A minibinder against a murein endopeptidase from Massilia

The starting design was a minibinder of 66 residues, with three helices lying across a largely helical patch of penicillin-insensitive murein endopeptidase from Massilia, or possibly one domain of that enzyme. Binding was never measured; every structure and effect described here was computed.

Target: MTASPQDNRGFFVLPQRYEGGGYYTYGMPGQGQGQYAHPRMITLLLLVGYQWSQLDRRKFGVGNISLANGAEFKPHRSHRDGLQVDVRTIRKDGREIGCSIDDPQYDQAATAVLIGLFLRHPYVQGIIFNDTSITGVRPSRGHDDHFHVGLA

Starting design: SREELEKEYEKRLKAAYKLLKEIVKEGPKSPDVLEFLLIASEFSEPPYREPARKVLEEFRKKRAKQ

This is the structural model for those sequences.
Amino acid sequence: MTASPQDNRGFFVLPQRYEGGGYYTYGMPGQGQGQYAHPRMITLLLLVGYQWSQLDRRKFGVGNISLANGAEFKPHRSHRDGLQVDVRTIRKDGREIGCSIDDPQYDQAATAVLIGLFLRHPYVQGIIFNDTSITGVRPSRGHDDHFHVGLA
Amino acid sequence: SREELEKEYEKRLKAAYKLLKEIVKEGPKSPDVLEFLLIASEFSEPPYREPARKVLEEFRKKRAKQ
């Protein structure tokens, strides 16, 4: 059995059902169409997903990465190289929906643990997120209900 | 220094290998684990590619004996 790249860049659609793993997928367009990823991103997400599943029963939401063939992904200015991903914050109630840092359901401690798992991996270049009480993130407009992980 | 960078790289490589072996042994029994290993071994770059190749070879040997 071999893996076959799914677009002209040699990228893959992020596995949508990671049974027993630590993430679920969200975003538009659905069905993985917004989640074409560089192999390094695929590897990172499966590793972090496993690590998270050993610590917490809740799943984290993995959002947009890129469109097939690096097509422009409006309204994003980034998200074309398959090395950028949006990840939702963790909710106290465990629901698989968005959660702003201003929401009473925002679980800061859990979100900080998850961010830490990403930051440990050698290719993570930076994380954008507006809860600046968390070590290792940089704020940017529009990042209250998710954080953005960029790979080198 | 170059020596410090090499030590850090080796540490990350060992950690990646350990994590990949743990996933195969202790992790979810999902077809996605095999797909992940194929992608990591063929298409990823260091530090994950080499450990993934080793783990994939071990996985294949185990299946061939059964």

The binder's first helix rested against target L47, Y50, Q51 and P122. Its second helix and the following loop covered nonpolar groups around target F12, P39 and L46, with binder E45 salt-bridged to target R40. From the third helix, binder Y48 hydrogen-bonded to target H121. Each candidate carried mutations in the binder and was compared with the baseline, the best design up to that point.

1. With F36W and I39T, the predicted hold on the target loosened. In the second helix, F36 had touched target T43, L46 and L47, and I39 target F12, P39 and I42. The candidate could not be placed reliably; either the bulkier ring or the polar threonine may have fitted this nonpolar patch poorly.

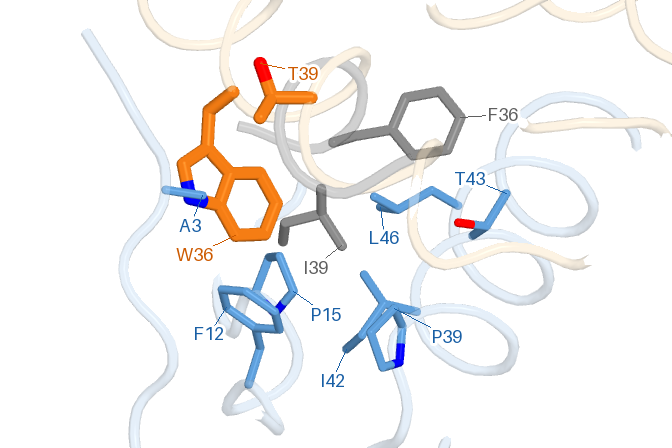
F36W and I39T overlaid on the baseline pose near target F12, P39, T43 and L46, with old side chains gray, new ones orange and target residues blue. Dashes in these pictures mark polar contacts in a single prediction; the discussion ignores those that don't recur across predictions.

2. Compared with the baseline, the binder carrying I39L and F43R showed a predicted loss of affinity. I39 and the loop residue F43 had shared target F12 and P39. The new pose was uncertain, though arginine would have brought positive charge near target R40, a plausible liability.

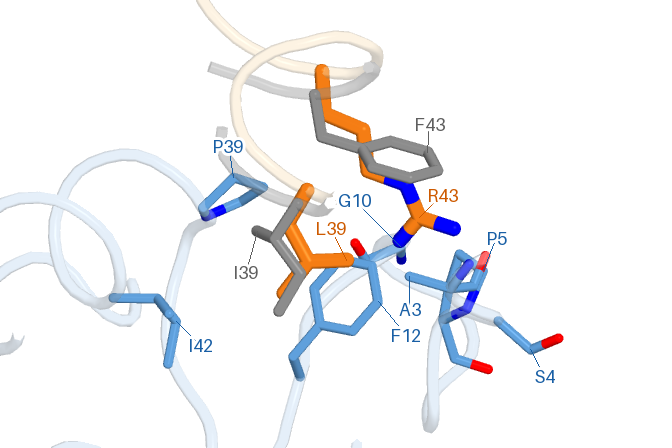
I39L and F43R overlaid on the baseline pose near target P5, F12 and P39.

3. The verdict on K29N and F36A was improved predicted binding. Loop position 29 made no lasting contact before or after, while A36 reached the same target T43, L46 and L47 as the phenylalanine. The binder shifted, moving its L19 from target L47, Y50 and Q51 to R120 and H121. A smaller side chain may have let the helix settle, although the mutations were not tested separately. Both were carried forward.

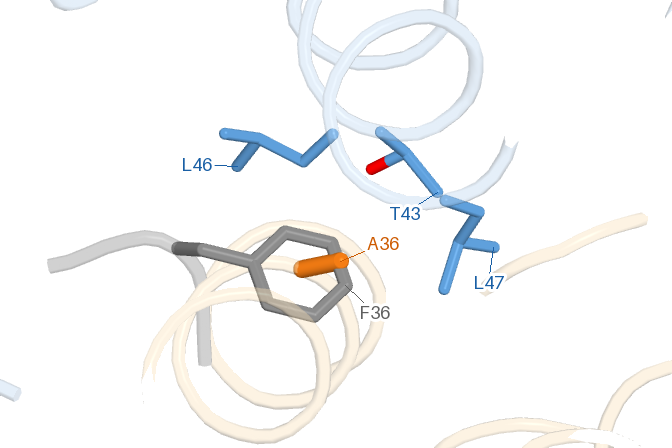
F36A beside target T43, L46 and L47.

4. With R12K, the modelled hold tightened, and the mutation was kept. This first-helix lysine lay against target P122 and Y123 just as the arginine had, with the same charge, so the contacts did not explain the gain.

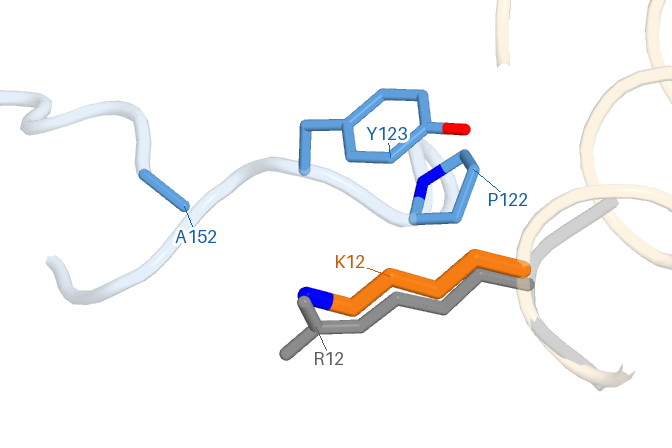
R12K beside target P122 and Y123.

5. Relative to the baseline, the binder carrying P47S showed a large predicted loss of affinity. P47, early in the third helix, had leaned on target Y123, and the serine variant had no dependable placement. Proline's rigid ring may have both shaped the backbone and complemented the tyrosine.

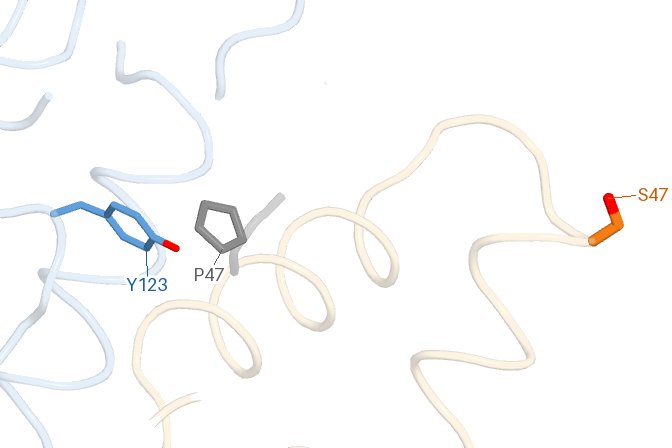
P47S overlaid on the baseline pose near target Y123.

6. The verdict on K12L and I23K was greatly reduced predicted binding. K12 had touched target P122 and Y123, and I23, further along the first helix, target L47, Y50 and Q51. New contacts could not be trusted, but burying a charge at position 23 could have been costly.

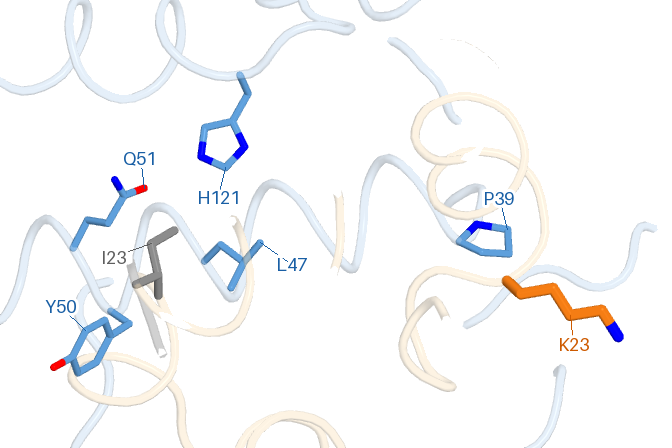
I23K overlaid on the baseline pose near target L47, Y50 and Q51.

7. With L19Y and G27Y, the predicted hold tightened. Y19 retained the leucine's contacts with target R120 and H121, added L47 and P122, and hydrogen-bonded to Q51. Loop residue 27 exchanged a backbone hydrogen bond to target Y50 for contact with Y50, Q51 and Q54. Binder E26 also gained a salt bridge to target R120. Tyrosine's broad ring and polar tip probably suited this mixed surface, and both mutations entered the baseline.

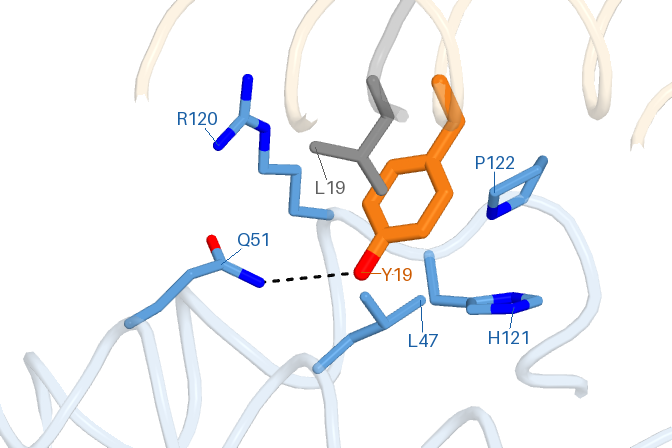
L19Y among target L47, Q51, R120, H121 and P122.

8. Against the baseline, the binder carrying D32V and P47S showed a predicted loss of affinity. In the second helix, V32 gave up the aspartate's hydrogen bond to target Y18 and touched target L46 and Y50. S47 added a hydrogen bond to target Y123, which apparently did not compensate for the other changes.

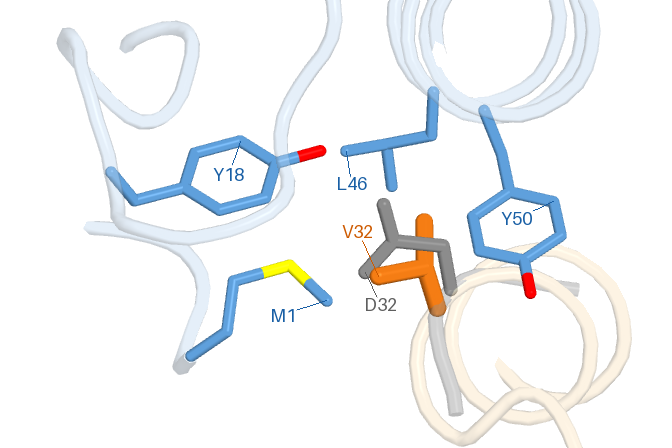
D32V near target Y18, L46 and Y50.

9. The verdict on L20F and E45D was much weaker predicted binding. L20 had only grazed target L47, whereas loop residue E45 had bonded to target H38 and R40. With the pose unresolved, crowding by the ring and the shorter reach of aspartate both remained possible causes.

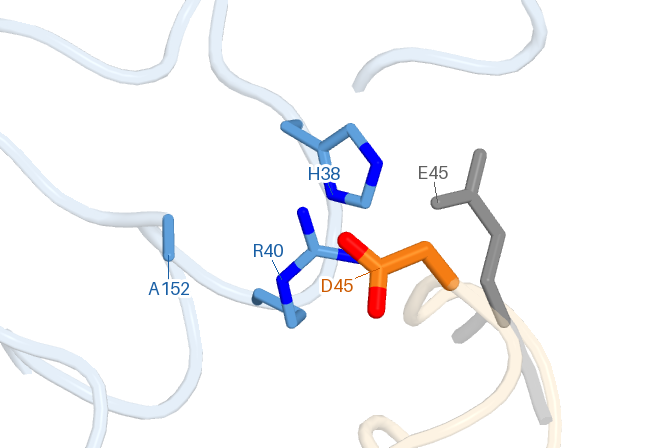
E45D overlaid on the baseline pose near target H38 and R40.

10. With K12E and I23L, the computed hold loosened sharply. E12 still touched target Y123, but the backbone hydrogen bonds from binder positions 12 and 47 to that residue disappeared. L23 kept target Q51 and added L47. Weaker anchoring at Y123 may have outweighed the extra nonpolar contact.

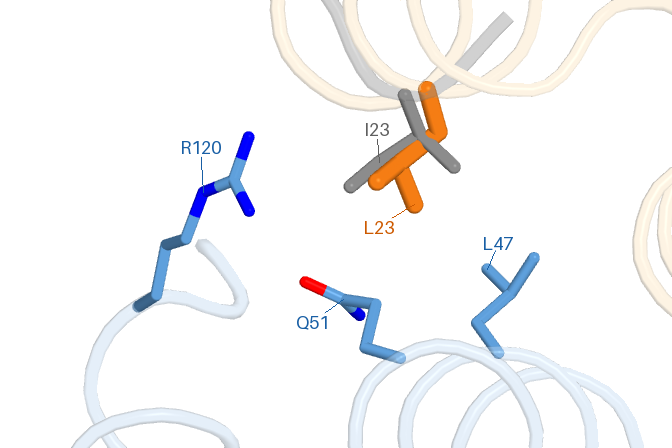
I23L near target L47 and Q51.

11. Compared with the baseline, the binder carrying E26N and F43M showed a steep predicted loss of affinity, and its position was doubtful. Neutral asparagine could not reproduce the salt bridge from E26 to target R120. Flexible methionine replaced a ring that had met target P5, F12 and P39. Either change could have mattered.

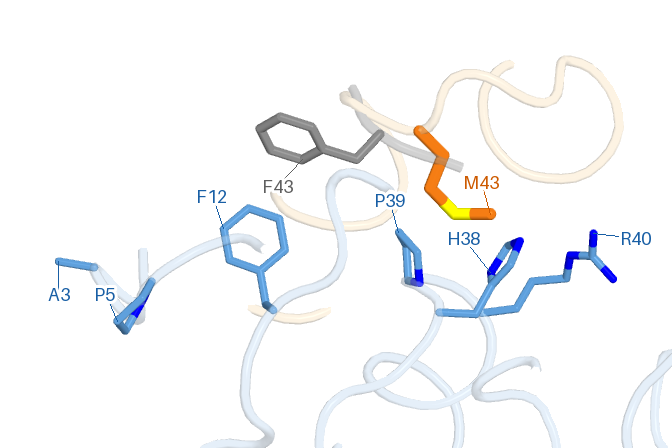
F43M near target P5, F12 and P39.

12. The verdict on E35S and S44R was greatly reduced predicted binding, with no reliable pose. E35, in the second helix, had lain against target L46, and loop residue S44 had skimmed target P39 and R40. Serine offered less surface to the leucine, and the new arginine may have been repelled by R40.

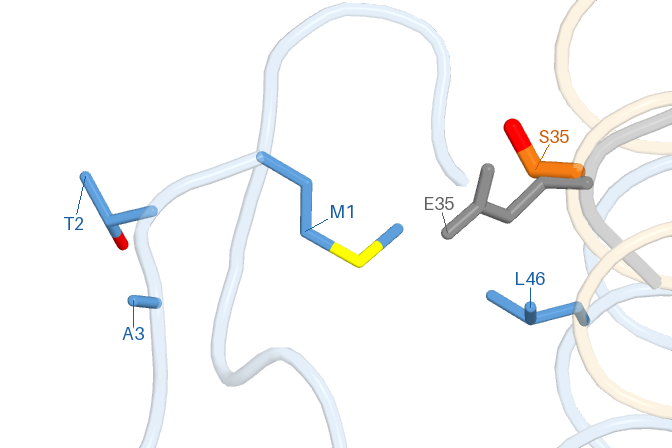
E35S near target L46.

13. With F43D and E45D, the predicted hold tightened. D43 gave up the ring's contacts with target P5, F12 and P39 and took over the salt bridge to R40, while D45 left target H38 and R40 to hydrogen-bond to Y123. Binder Y48 gained hydrogen bonds to target T43 and Y123, and K12 lost contact. Since E45D had also appeared in the poorer ninth candidate, its value may have depended on another acid covering R40. The pair was carried forward.

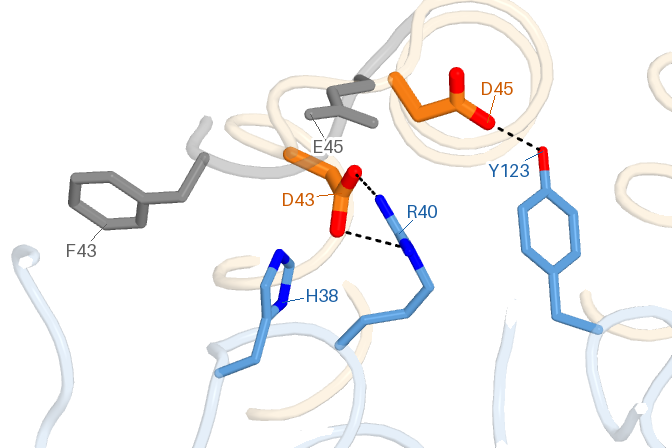
F43D and E45D near target H38, R40 and Y123, with the old binder overlaid on the new pose.

14. Relative to the baseline, the binder carrying S30E and Y48H showed a large predicted loss of affinity. Loop residue S30 had touched target Y50, and Y48 had hydrogen-bonded to target T43, H121 and Y123. No trustworthy pose emerged; histidine may have been too short for this network, or glutamate unsuitable beside Y50.

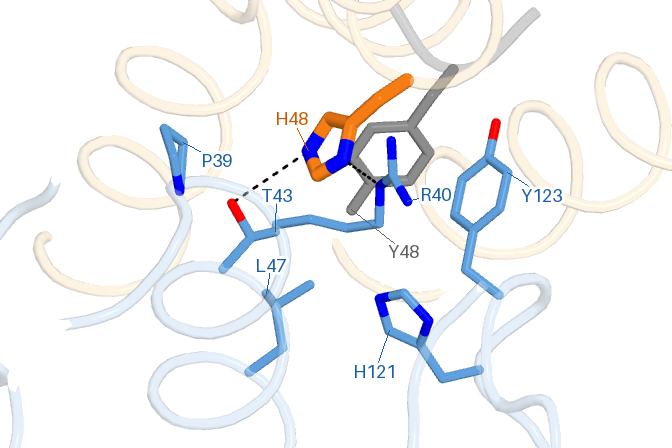
Y48H near target R40, T43, H121 and Y123.

15. The verdict on P47S, alone on the newer baseline, was reduced predicted binding. Serine hydrogen-bonded to target Y123, which proline had merely brushed, but binder D45 and Y48 lost their bonds to it. This again suggested that proline helped organize the neighboring backbone.

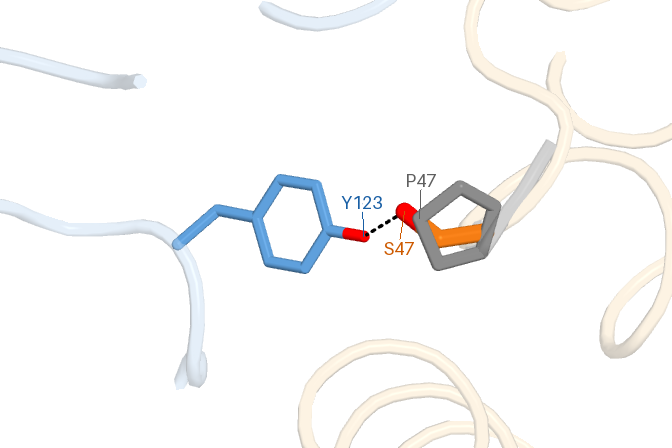
P47S beside target Y123.

16. With A36F and D45E, both returns to starting residues, the modelled hold loosened greatly and the pose became uncertain. A36 had fitted against target T43, L46 and L47, and D45 had bonded to target Y123. The rearranged interface may have lacked room for either larger side chain.

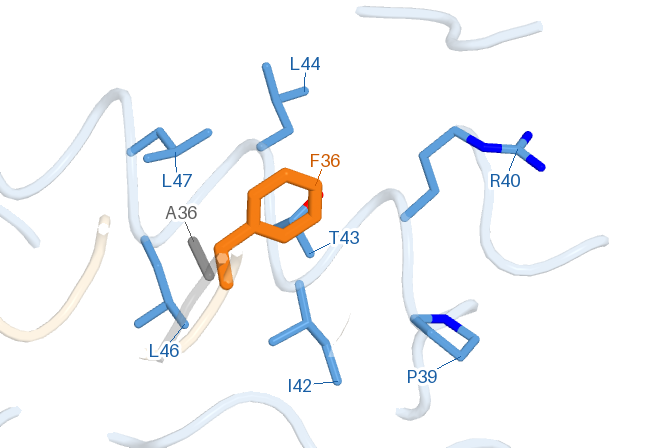
A36F overlaid on the baseline pose near target T43, L46 and L47.

17. Against the baseline, the binder carrying D32V and P47S showed essentially no change in predicted affinity, and was not adopted. V32 lost the hydrogen bond to target Y18 but stayed against Y18 and Y50 and added L46. S47 again displaced the bonds of binder D45 and Y48 to target Y123. As P47S alone had cost affinity on this baseline, valine's nonpolar contact may have offset it.

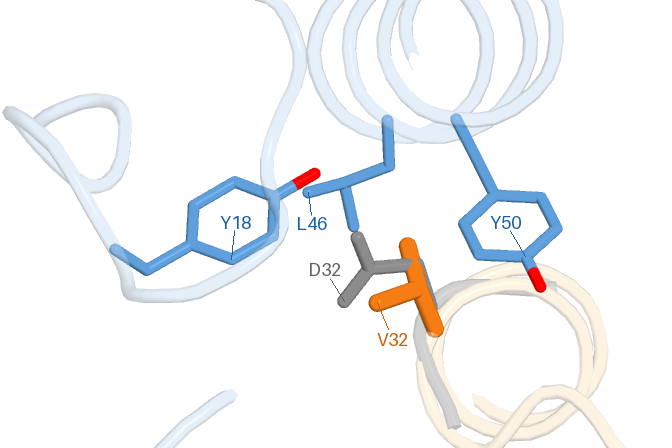
D32V among target Y18, L46 and Y50.

18. The verdict on S44Y and D45P was much weaker predicted binding. S44 had lightly touched target H38 and R40, and proline could not supply the side-chain hydrogen bond from D45 to target Y123. Placement was unreliable, but added bulk and a constrained backbone may have distorted the loop.

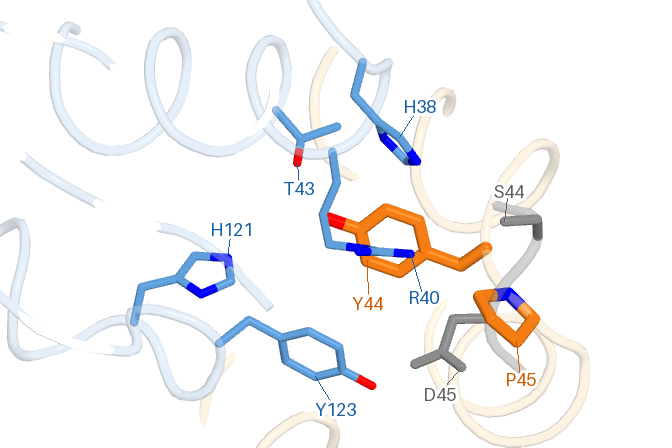
S44Y and D45P overlaid on the baseline pose near target H38, R40 and Y123.

19. With A15V and I39L, the predicted hold loosened sharply. V15, in the first helix, touched target P122 as alanine had, while L39 moved from target P39 and T43 to I42. Binder E22 and E26 both lost their salt bridges to target R120, suggesting that modest changes of shape had displaced the first helix.

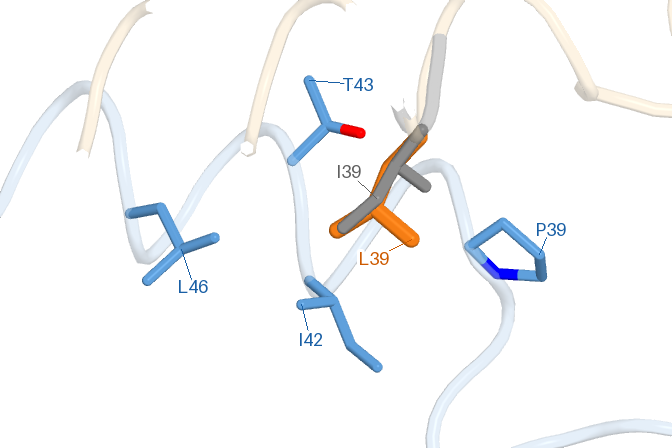
I39L near target P39, I42 and T43.

The best design was the thirteenth candidate, carrying R12K, L19Y, G27Y, K29N, F36A, F43D and E45D. Its predicted binding was far better than that of the start, and its interface was modelled with confidence.

Final design: SREELEKEYEKKLKAAYKYLKEIVKEYPNSPDVLEALLIASEDSDPPYREPARKVLEEFRKKRAKQ

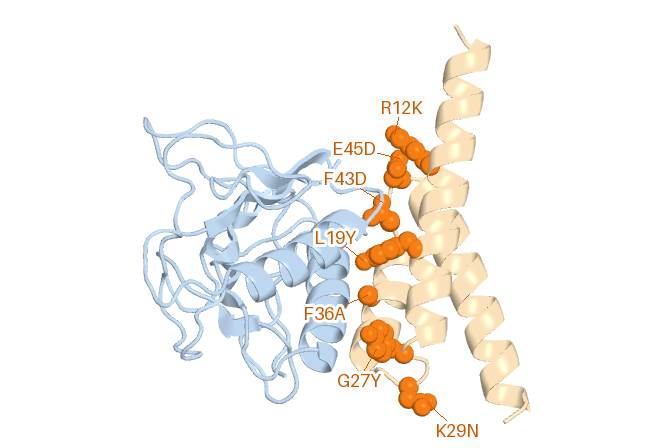
The final complex, with the target pale blue, the binder pale orange and side chains that differ from the start as orange spheres.

The predictions favored tyrosines at binder positions 19 and 27, covering the target from L47 to Q54 and from R120 to P122, and at 48, bonding to target T43, H121 and Y123. They favored acids facing the target's arginines, E22 and E26 at R120 and D43 at R40, with binder D45 bonding to target Y123. Compact nonpolar side chains, binder A15, A36 and I39, suited target P122 and the helix running from P39 to L47. Binder position 47 preferred proline to serine, while 32 appeared to accept aspartate or valine. Most mutations came in pairs, so the cautions are tentative: the predictions argued against bulk at binder positions 15, 36 and 44, positive charge at 23 or near target R40, and new hydrogen bonds that displaced existing ones at target Y123.